# Designing a minibinder against Cas2

The surface this binder covers on Cas2, a CRISPR-associated protein from Rhizobiaceae, combines an arginine-rich helix bearing hydrophobic side chains with a neighboring strand and nearby loops. Structures and outcomes here are all computed, so every statement about binding is a prediction, not a measurement.

Target sequence: MPPFILTFELVKKESAPLYRPLFRDLMRHGAHKYQLSCWLVNVANTAAEVHDYYQRFLLENDRLMVSELTHNHKHERYHKDTDSWIEANPPFR

Starting binder, 88 residues: DNRSLWDQMGEAVREFDRRYAAAKARGESTGAPVENFIREAQYRLSRAEPDDKDAEIAIKVVIDDYEDDPDPNAKRLRRELRRLLRQQ

Predicted complex (target, then binder):
């Protein structure tokens, strides 16, 4: 399953009950939060399919972007668990 | 442990779900997995930075998932997790 960057901007607080199903799903998929509102997820689909899937948890005015993480990326000064997550869920290309 | 609070809570929740389901499938008491998760939640919640809501959100997810479970240990789980949320 390829890794995806998933970013969103929520119009309500993260703690609002409406978003509980979103965070339940992220938790159950072992999604890694590497920045505020920025996630790494490992899902067996295209970026468009991943976007359409997570959009179902969001409100009409919430913003969502999904992009596949490739080997052509760079990160610095993150927690070591970001490195570990990417090692366990490596890019396909 | 230098993982983010989200990853720590996520692992604890997935482990709890797995152990709870296994106990139910084997007809065994759910008491031990429930007690273990309450301790994990309390520990993570007590160490959370004031602006880090990851443990709070994870605890609320578990309360919601187990809201309609009639098992006495699930009732205890929800009661104790709500108590922890009130104490912060």
């Amino acid at each position: 399953m390829p890794p995806f960057i998933l970013t969103f901007e929520l119009v309500k607080k993260e703690s609002a009950p409406l978003y509980r199903p979103l965070f339940r799903d992220l938790m159950r998929h072992g999604a890694h939060k590497y920045q505020l509102s920025c996630w790494l997820v490992n899902v067996a689909n295209t970026a468009a399919e991943v976007h359409d899937y997570y959009q179902r948890f969001l409100l009409e005015n919430d913003r969502l972007m999904v992009s596949e993480l490739t080997h052509n990326h760079k990160h610095e000064r993150y927690h070591k668990d970001t490195d570990s997550w990417i090692e366990a869920n490596p890019p396909f290309r | 442990d230098n993982r983010s609070l989200w990853d720590q809570m996520g692992e604890a929740v997935r482990e709890f779900d797995r152990r709870y389901a296994a106990a139910k499938a084997r007809g065994e008491s759910t008491g031990a997995p429930v007690e273990n998760f309450i301790r994990e939640a309390q520990y993570r919640l007590s160490r959370a930075e004031p602006d880090d809501k990851d443990a709070e959100i994870a605890i609320k997810v578990v309360i919601d998932d187990y809201e309609d479970d009639p098992d006495p240990n699930a009732k205890r789980l929800r009661r104790e997790l709500r108590r922890l949320l009130r104490q912060q």

The binder initially meets the target with helices 1 and 3 and its N-terminal loop. Each design mutates the parent sequence, meaning the best binder so far.

1. Do Met9Leu and Arg82Glu make the binder less effective at binding? Prediction: No, about equally effective. Neither position, in helix 1 or helix 4, holds a steady target contact before or after. The parent stays.

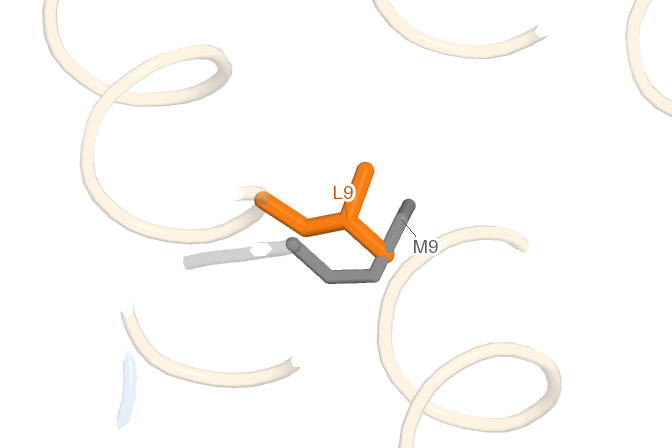
Met9Leu, with no target residue near enough to draw; close-ups show old side chains in gray, new ones in orange and target residues in blue. Here and below, any dashes link polar atoms that lie close in one sampled model; the text counts only contacts that most of the models share.

2. With Trp6Asn and Asp7His, would the complex be more or less stable? Prediction: Less stable, with no reliable placement of the binder. In the parent, Trp6 lies against target Phe23, Leu26, Met27, Lys33 and Trp39 and hydrogen-bonds to the Ala31 backbone, while Asp7 hydrogen-bonds to target His32. Asparagine probably cannot replace so broad a ring, though either mutation could be responsible. Both are dropped.

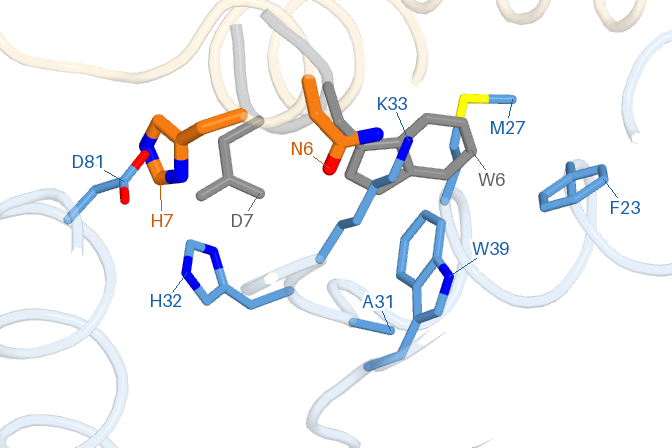
Trp6Asn and Asp7His beside target Phe23, Met27, His32, Lys33 and Trp39.

3. Does the variant with Gly10Leu, Ala55Val, Ala58Gly and Lys60Leu hold the target more tightly? Prediction: Seemingly yes. Leu10 covers target Met27 and Gly30, where glycine only grazed Met27. In helix 3, Leu60 removes a positive charge beside target Arg20, Gly58 gives up most contact with Met27, and Val55 stays clear. Added packing and reduced repulsion may both help. All four enter the parent.

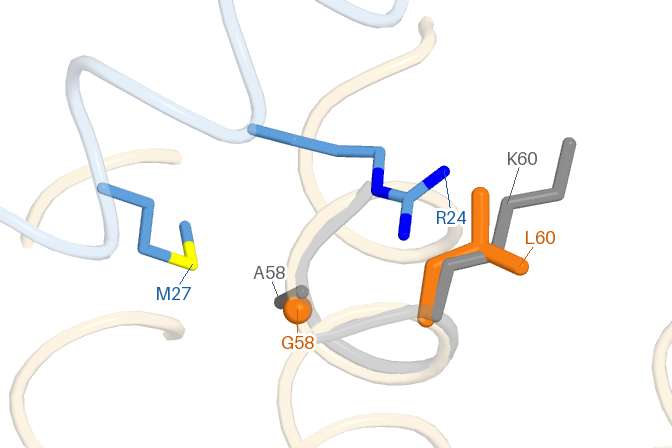
Lys60Leu and Ala58Gly near target Arg24 and Met27, with the old binder laid onto the new pose.

4. Will Ile38Leu, Arg44Leu, Lys53Pro and Asp71Asn let the binder engage more strongly? Prediction: Yes, more strongly. Only position 53 approaches the target, brushing Ser15 as lysine and Glu14 as proline. Binder Ser4, Asp54 and Ile57 gain contacts with target His79, Lys33 and Glu14, respectively, suggesting an indirect effect. All four are kept.

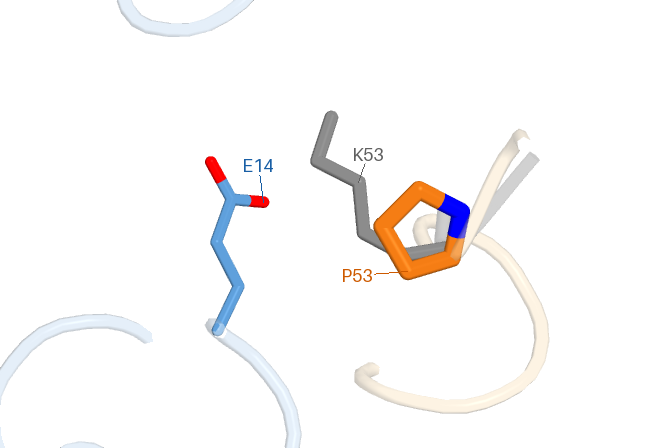
Lys53Pro near target Glu14, with the old binder laid onto the new pose.

5. Do Leu10Met, Pro53Lys, Val61Glu and Asp65Glu weaken binding? Prediction: Yes, greatly, leaving no dependable pose. The parent's Val61 nestles against target Arg20, Arg24 and Met27, and its Asp65 forms a salt bridge with Arg24. A charge may fit poorly in that snug valine site, but the Leu10 contact with target Met27 is also at stake. The parent stands.

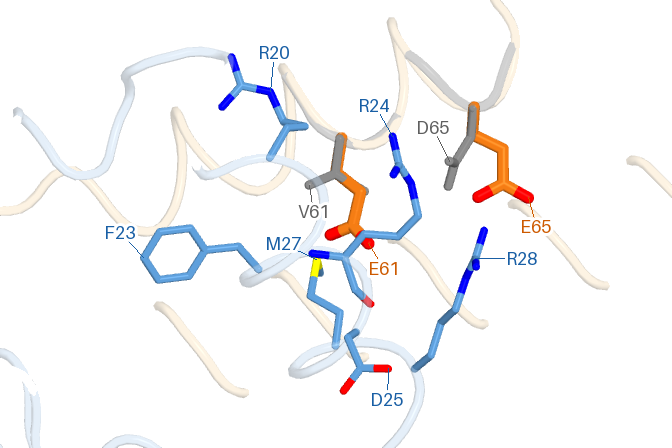
Val61Glu and Asp65Glu near target Arg20, Arg24 and Met27, with the variant laid onto the parent's pose.

6. Would Glu56Ala and Gln87Ala make the complex more or less stable? Prediction: Less stable. Position 56 loses a faint touch on target Ser15, and position 87 has no steady contact either way. Binder Asp64 loses a salt bridge to target Arg24, which may matter, though the link is unclear. Neither mutation is kept.

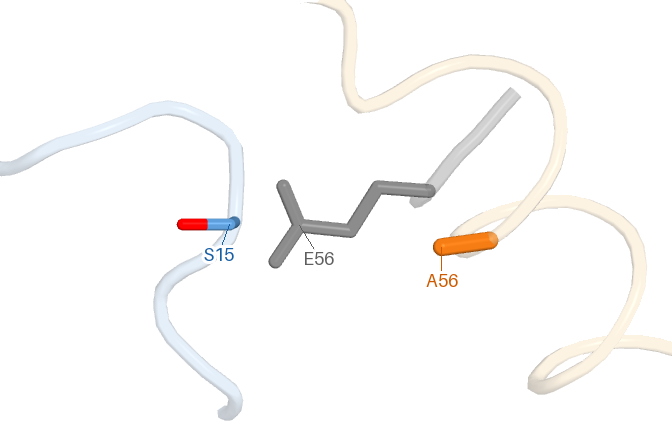
Glu56Ala beside target Ser15.

7. Does the Met9Leu and Asp54Ser variant grip more tightly? Prediction: Seemingly yes. Ser54 still rests against target Lys33 but removes a negative charge near target Glu14. Binder Asp52 takes over the Lys33 salt bridge and meets target Leu36, while position 9 loses a light touch on Met27. Relieved repulsion is a plausible explanation. Both mutations carry forward.

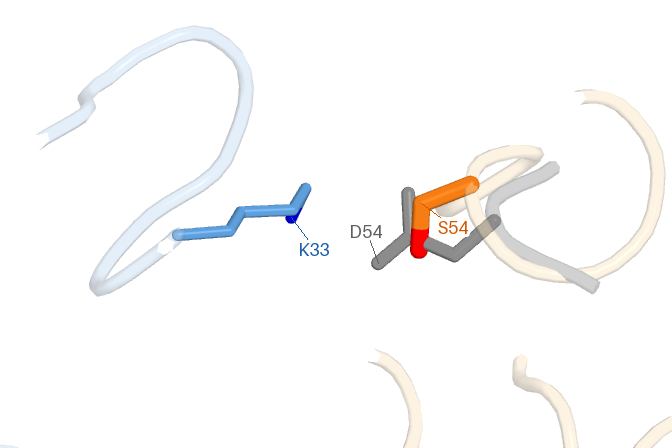
Asp54Ser beside target Lys33.

8. Will Asp7Tyr, Arg14Tyr, Asp52Ser and Ile57Gly strengthen engagement? Prediction: No, it is far weaker, and the binder finds no convincing position. Serine cannot keep the salt bridge to target Lys33, and glycine has no side chain to cover target Glu14, Ser15 and Phe23. Asp7's hydrogen bond to target His32 is also at risk, whereas binder Arg14 was only peripheral. The parent remains.

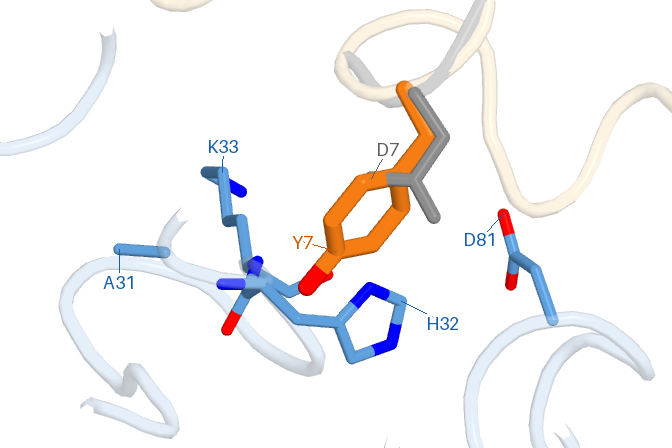
Asp7Tyr near target His32 and Asp81, with the variant laid onto the parent's pose.

9. Do Asn2Met, Arg3Tyr, Glu56Asp and Asp64Leu make binding less effective? Prediction: Yes, far less, with no trustworthy pose. The parent's Asn2 and Arg3 sit against target Lys80 and Asp81, and its Glu56 skims Ser15. Leucine cannot reproduce Asp64's salt bridge to target Arg20, one possible cause among several. All are discarded.

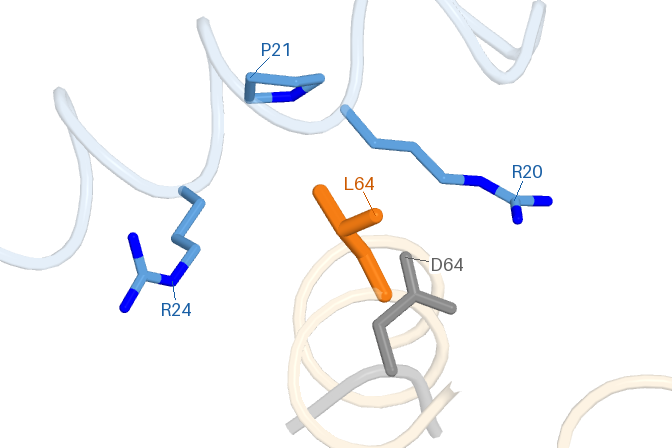
Asp64Leu near target Arg20, Pro21 and Arg24.

10. With Glu11Ser and Asp64Glu, is the complex more or less stable? Prediction: More stable. Asp64 paired with target Arg20, whereas the longer glutamate lies along Arg20 and pairs with both it and Arg24. Position 11 makes no steady contact, so the extra reach is an appealing but unproven explanation. Both join the parent.

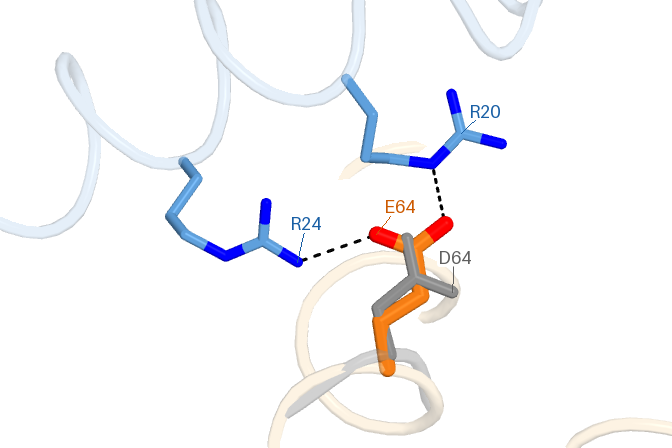
Asp64Glu with target Arg20 and Arg24.

11. Does the Lys75Ala and Arg86Ala variant hold on more tightly? Prediction: Seemingly not; its grip stays similar. These helix 4 positions have no lasting target contact, charged or not. The parent is unchanged.

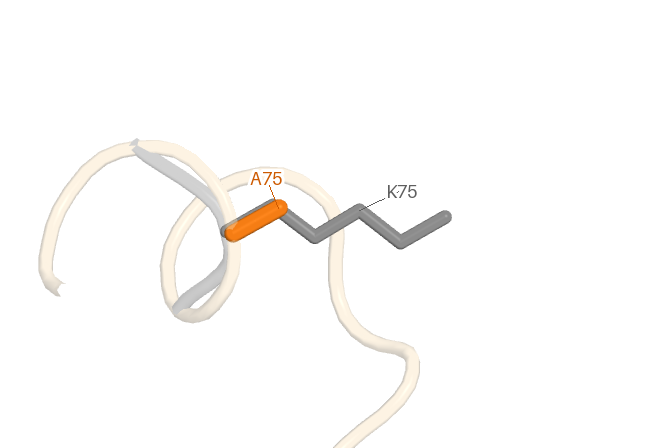
Lys75Ala, with no target residue near enough to draw.

12. Will Leu10Val and Pro33Ala let the binder engage more strongly? Prediction: No, less strongly. Leucine covered target Met27 and Gly30, but valine only grazes Met27, and binder Val61 loses its Met27 contact too. Valine seems too short, although Pro33Ala could act indirectly from helix 2. Both are set aside.

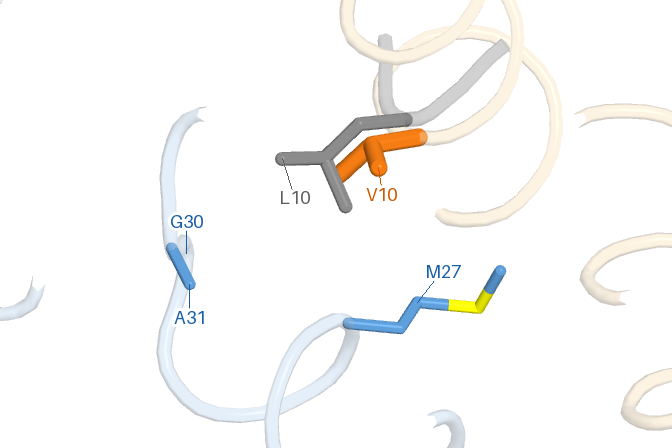
Leu10Val near target Met27, Gly30 and Ala31.

13. Do Ser4Leu, Asp51Glu, Asp52Glu and Leu60Phe impair binding? Prediction: Yes, severely. Leu4 keeps a backbone hydrogen bond to target Asp81 but loses serine's side-chain bond. Glu52 still pairs with target Lys33, yet leaves Leu36 and approaches the like-charged Glu14. Glu51 also leaves target Leu36, while Phe60 touches Arg20 as leucine did. Short polar side chains may suit these loops better. The parent stays.

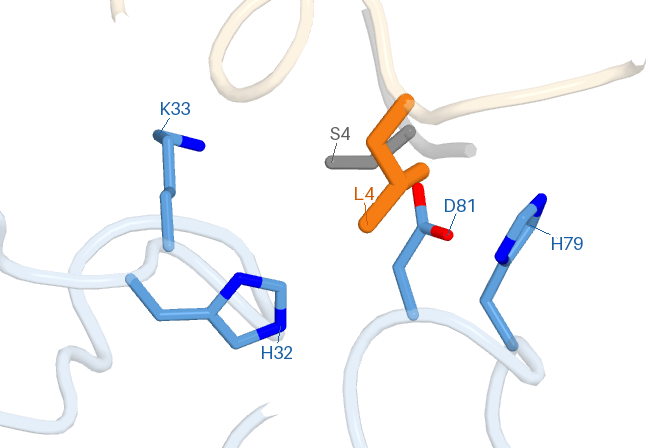
Ser4Leu near target His79 and Asp81.

14. Would Ser4Arg, Asp7Gln, Ile57Leu and Glu64Tyr leave the complex more or less stable? Prediction: Much less stable, without a credible pose. The mutations disturb residues that hydrogen-bond to target Asp81 and His32, cover Phe23, and pair with both Arg20 and Arg24. No single cause can be picked out, and none is kept.

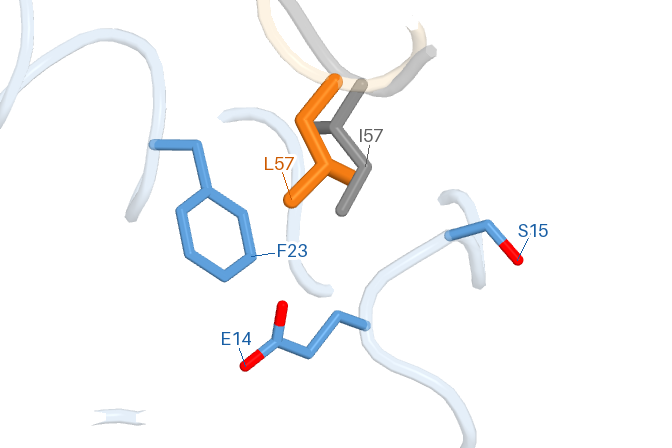
Ile57Leu near target Glu14, Ser15 and Phe23.

15. Does the variant with Glu40Arg, Glu49Pro, Glu56Ala and Glu64Asp grip more tightly? Prediction: Seemingly not; it holds about as well. Positions 40 and 49 stay off the interface, Ala56 leaves target Ser15, and Asp64 loses the salt bridges to target Arg20 and Arg24. The contacts do not explain the tie, which cautions against treating those bridges as essential. The parent remains.

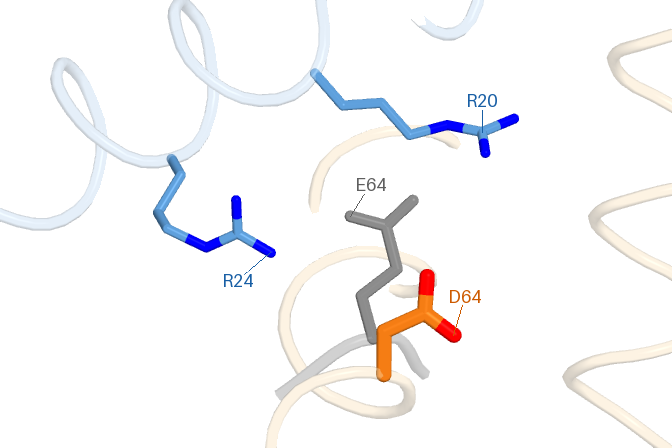
Glu64Asp near target Arg20 and Arg24.

16. Will Arg3Gln, Arg14Met, Ile57Thr and Glu64Phe strengthen engagement? Prediction: No, it weakens sharply. Thr57 keeps target Phe23 but loses Glu14 and Ser15, and Phe64 touches both target arginines without offering an opposite charge. Gln3 retains target Asp81, while Met14 loses only glancing contacts. Thinner packing and lost charge pairing may combine. All four are dropped.

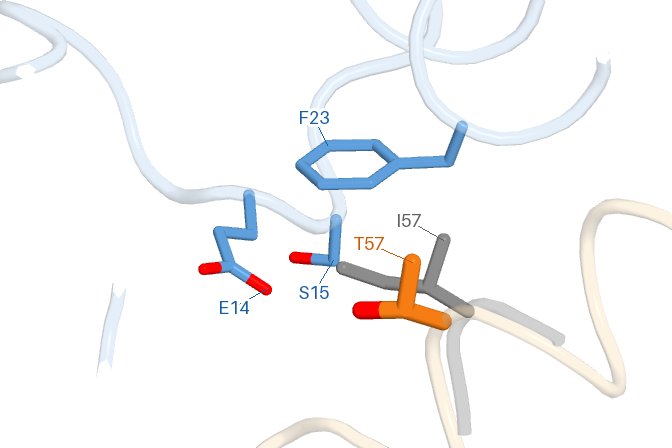
Ile57Thr near target Glu14, Ser15 and Phe23.

17. Do Arg3Met, Ser4Glu, Asp7Lys and Glu64Asp make binding less effective? Prediction: Yes, much less. Met3 shifts from target Asp81 to Lys33, Tyr34 and His79, and Glu4 trades hydrogen bonds to Asp81 for one to His79. Lys7 gains a salt bridge to target Asp81 but loses His32. Asp64 here pairs with both arginines, so suspicion falls on the rearranged N-terminal end. The parent stands.

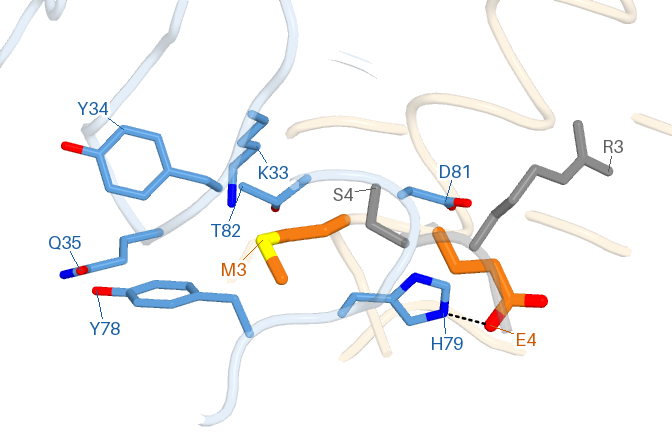
Ser4Glu and Arg3Met near target Lys33, Tyr34, His79 and Asp81.

The best binder overall is design 10, which accumulates the mutations of designs 3, 4, 7 and 10. It is predicted to bind far better than the start, with a confidently modeled interface.

Final sequence: DNRSLWDQLLSAVREFDRRYAAAKARGESTGAPVENFLREAQYLLSRAEPDDPSVEIGILVVIEDYEDDPNPNAKRLRRELRRLLRQQ

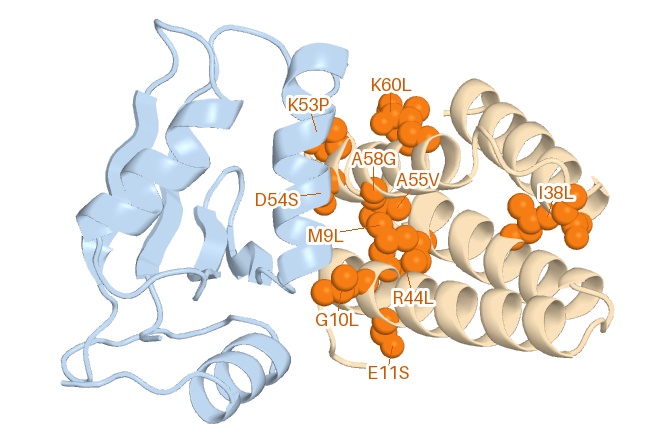
The final complex, with the target pale blue, the binder pale orange and side chains that differ from the start as orange spheres.

What does this target want? The predictions favor hydrophobic cover for its Met27 and Phe23, supplied by binder Trp6, Leu10, Val13, Ile57 and Val61. Along the target's Arg20 and Arg24, they favor neutral Leu60 beside acidic Glu64 and Asp65, although aspartate at 64 can be tolerated. Short polar side chains suit the edges: binder Ser4 bonds to target Asp81, Asp7 to His32 and Asp52 to Lys33, with uncharged Ser54 alongside.

The predictions discourage shrinking binder positions 6, 10 or 57, charging position 61, putting a hydrophobic or aromatic residue at 64, and replacing Ser4 or Asp7. Because every design changes several residues together, these preferences remain inferences about each individual position.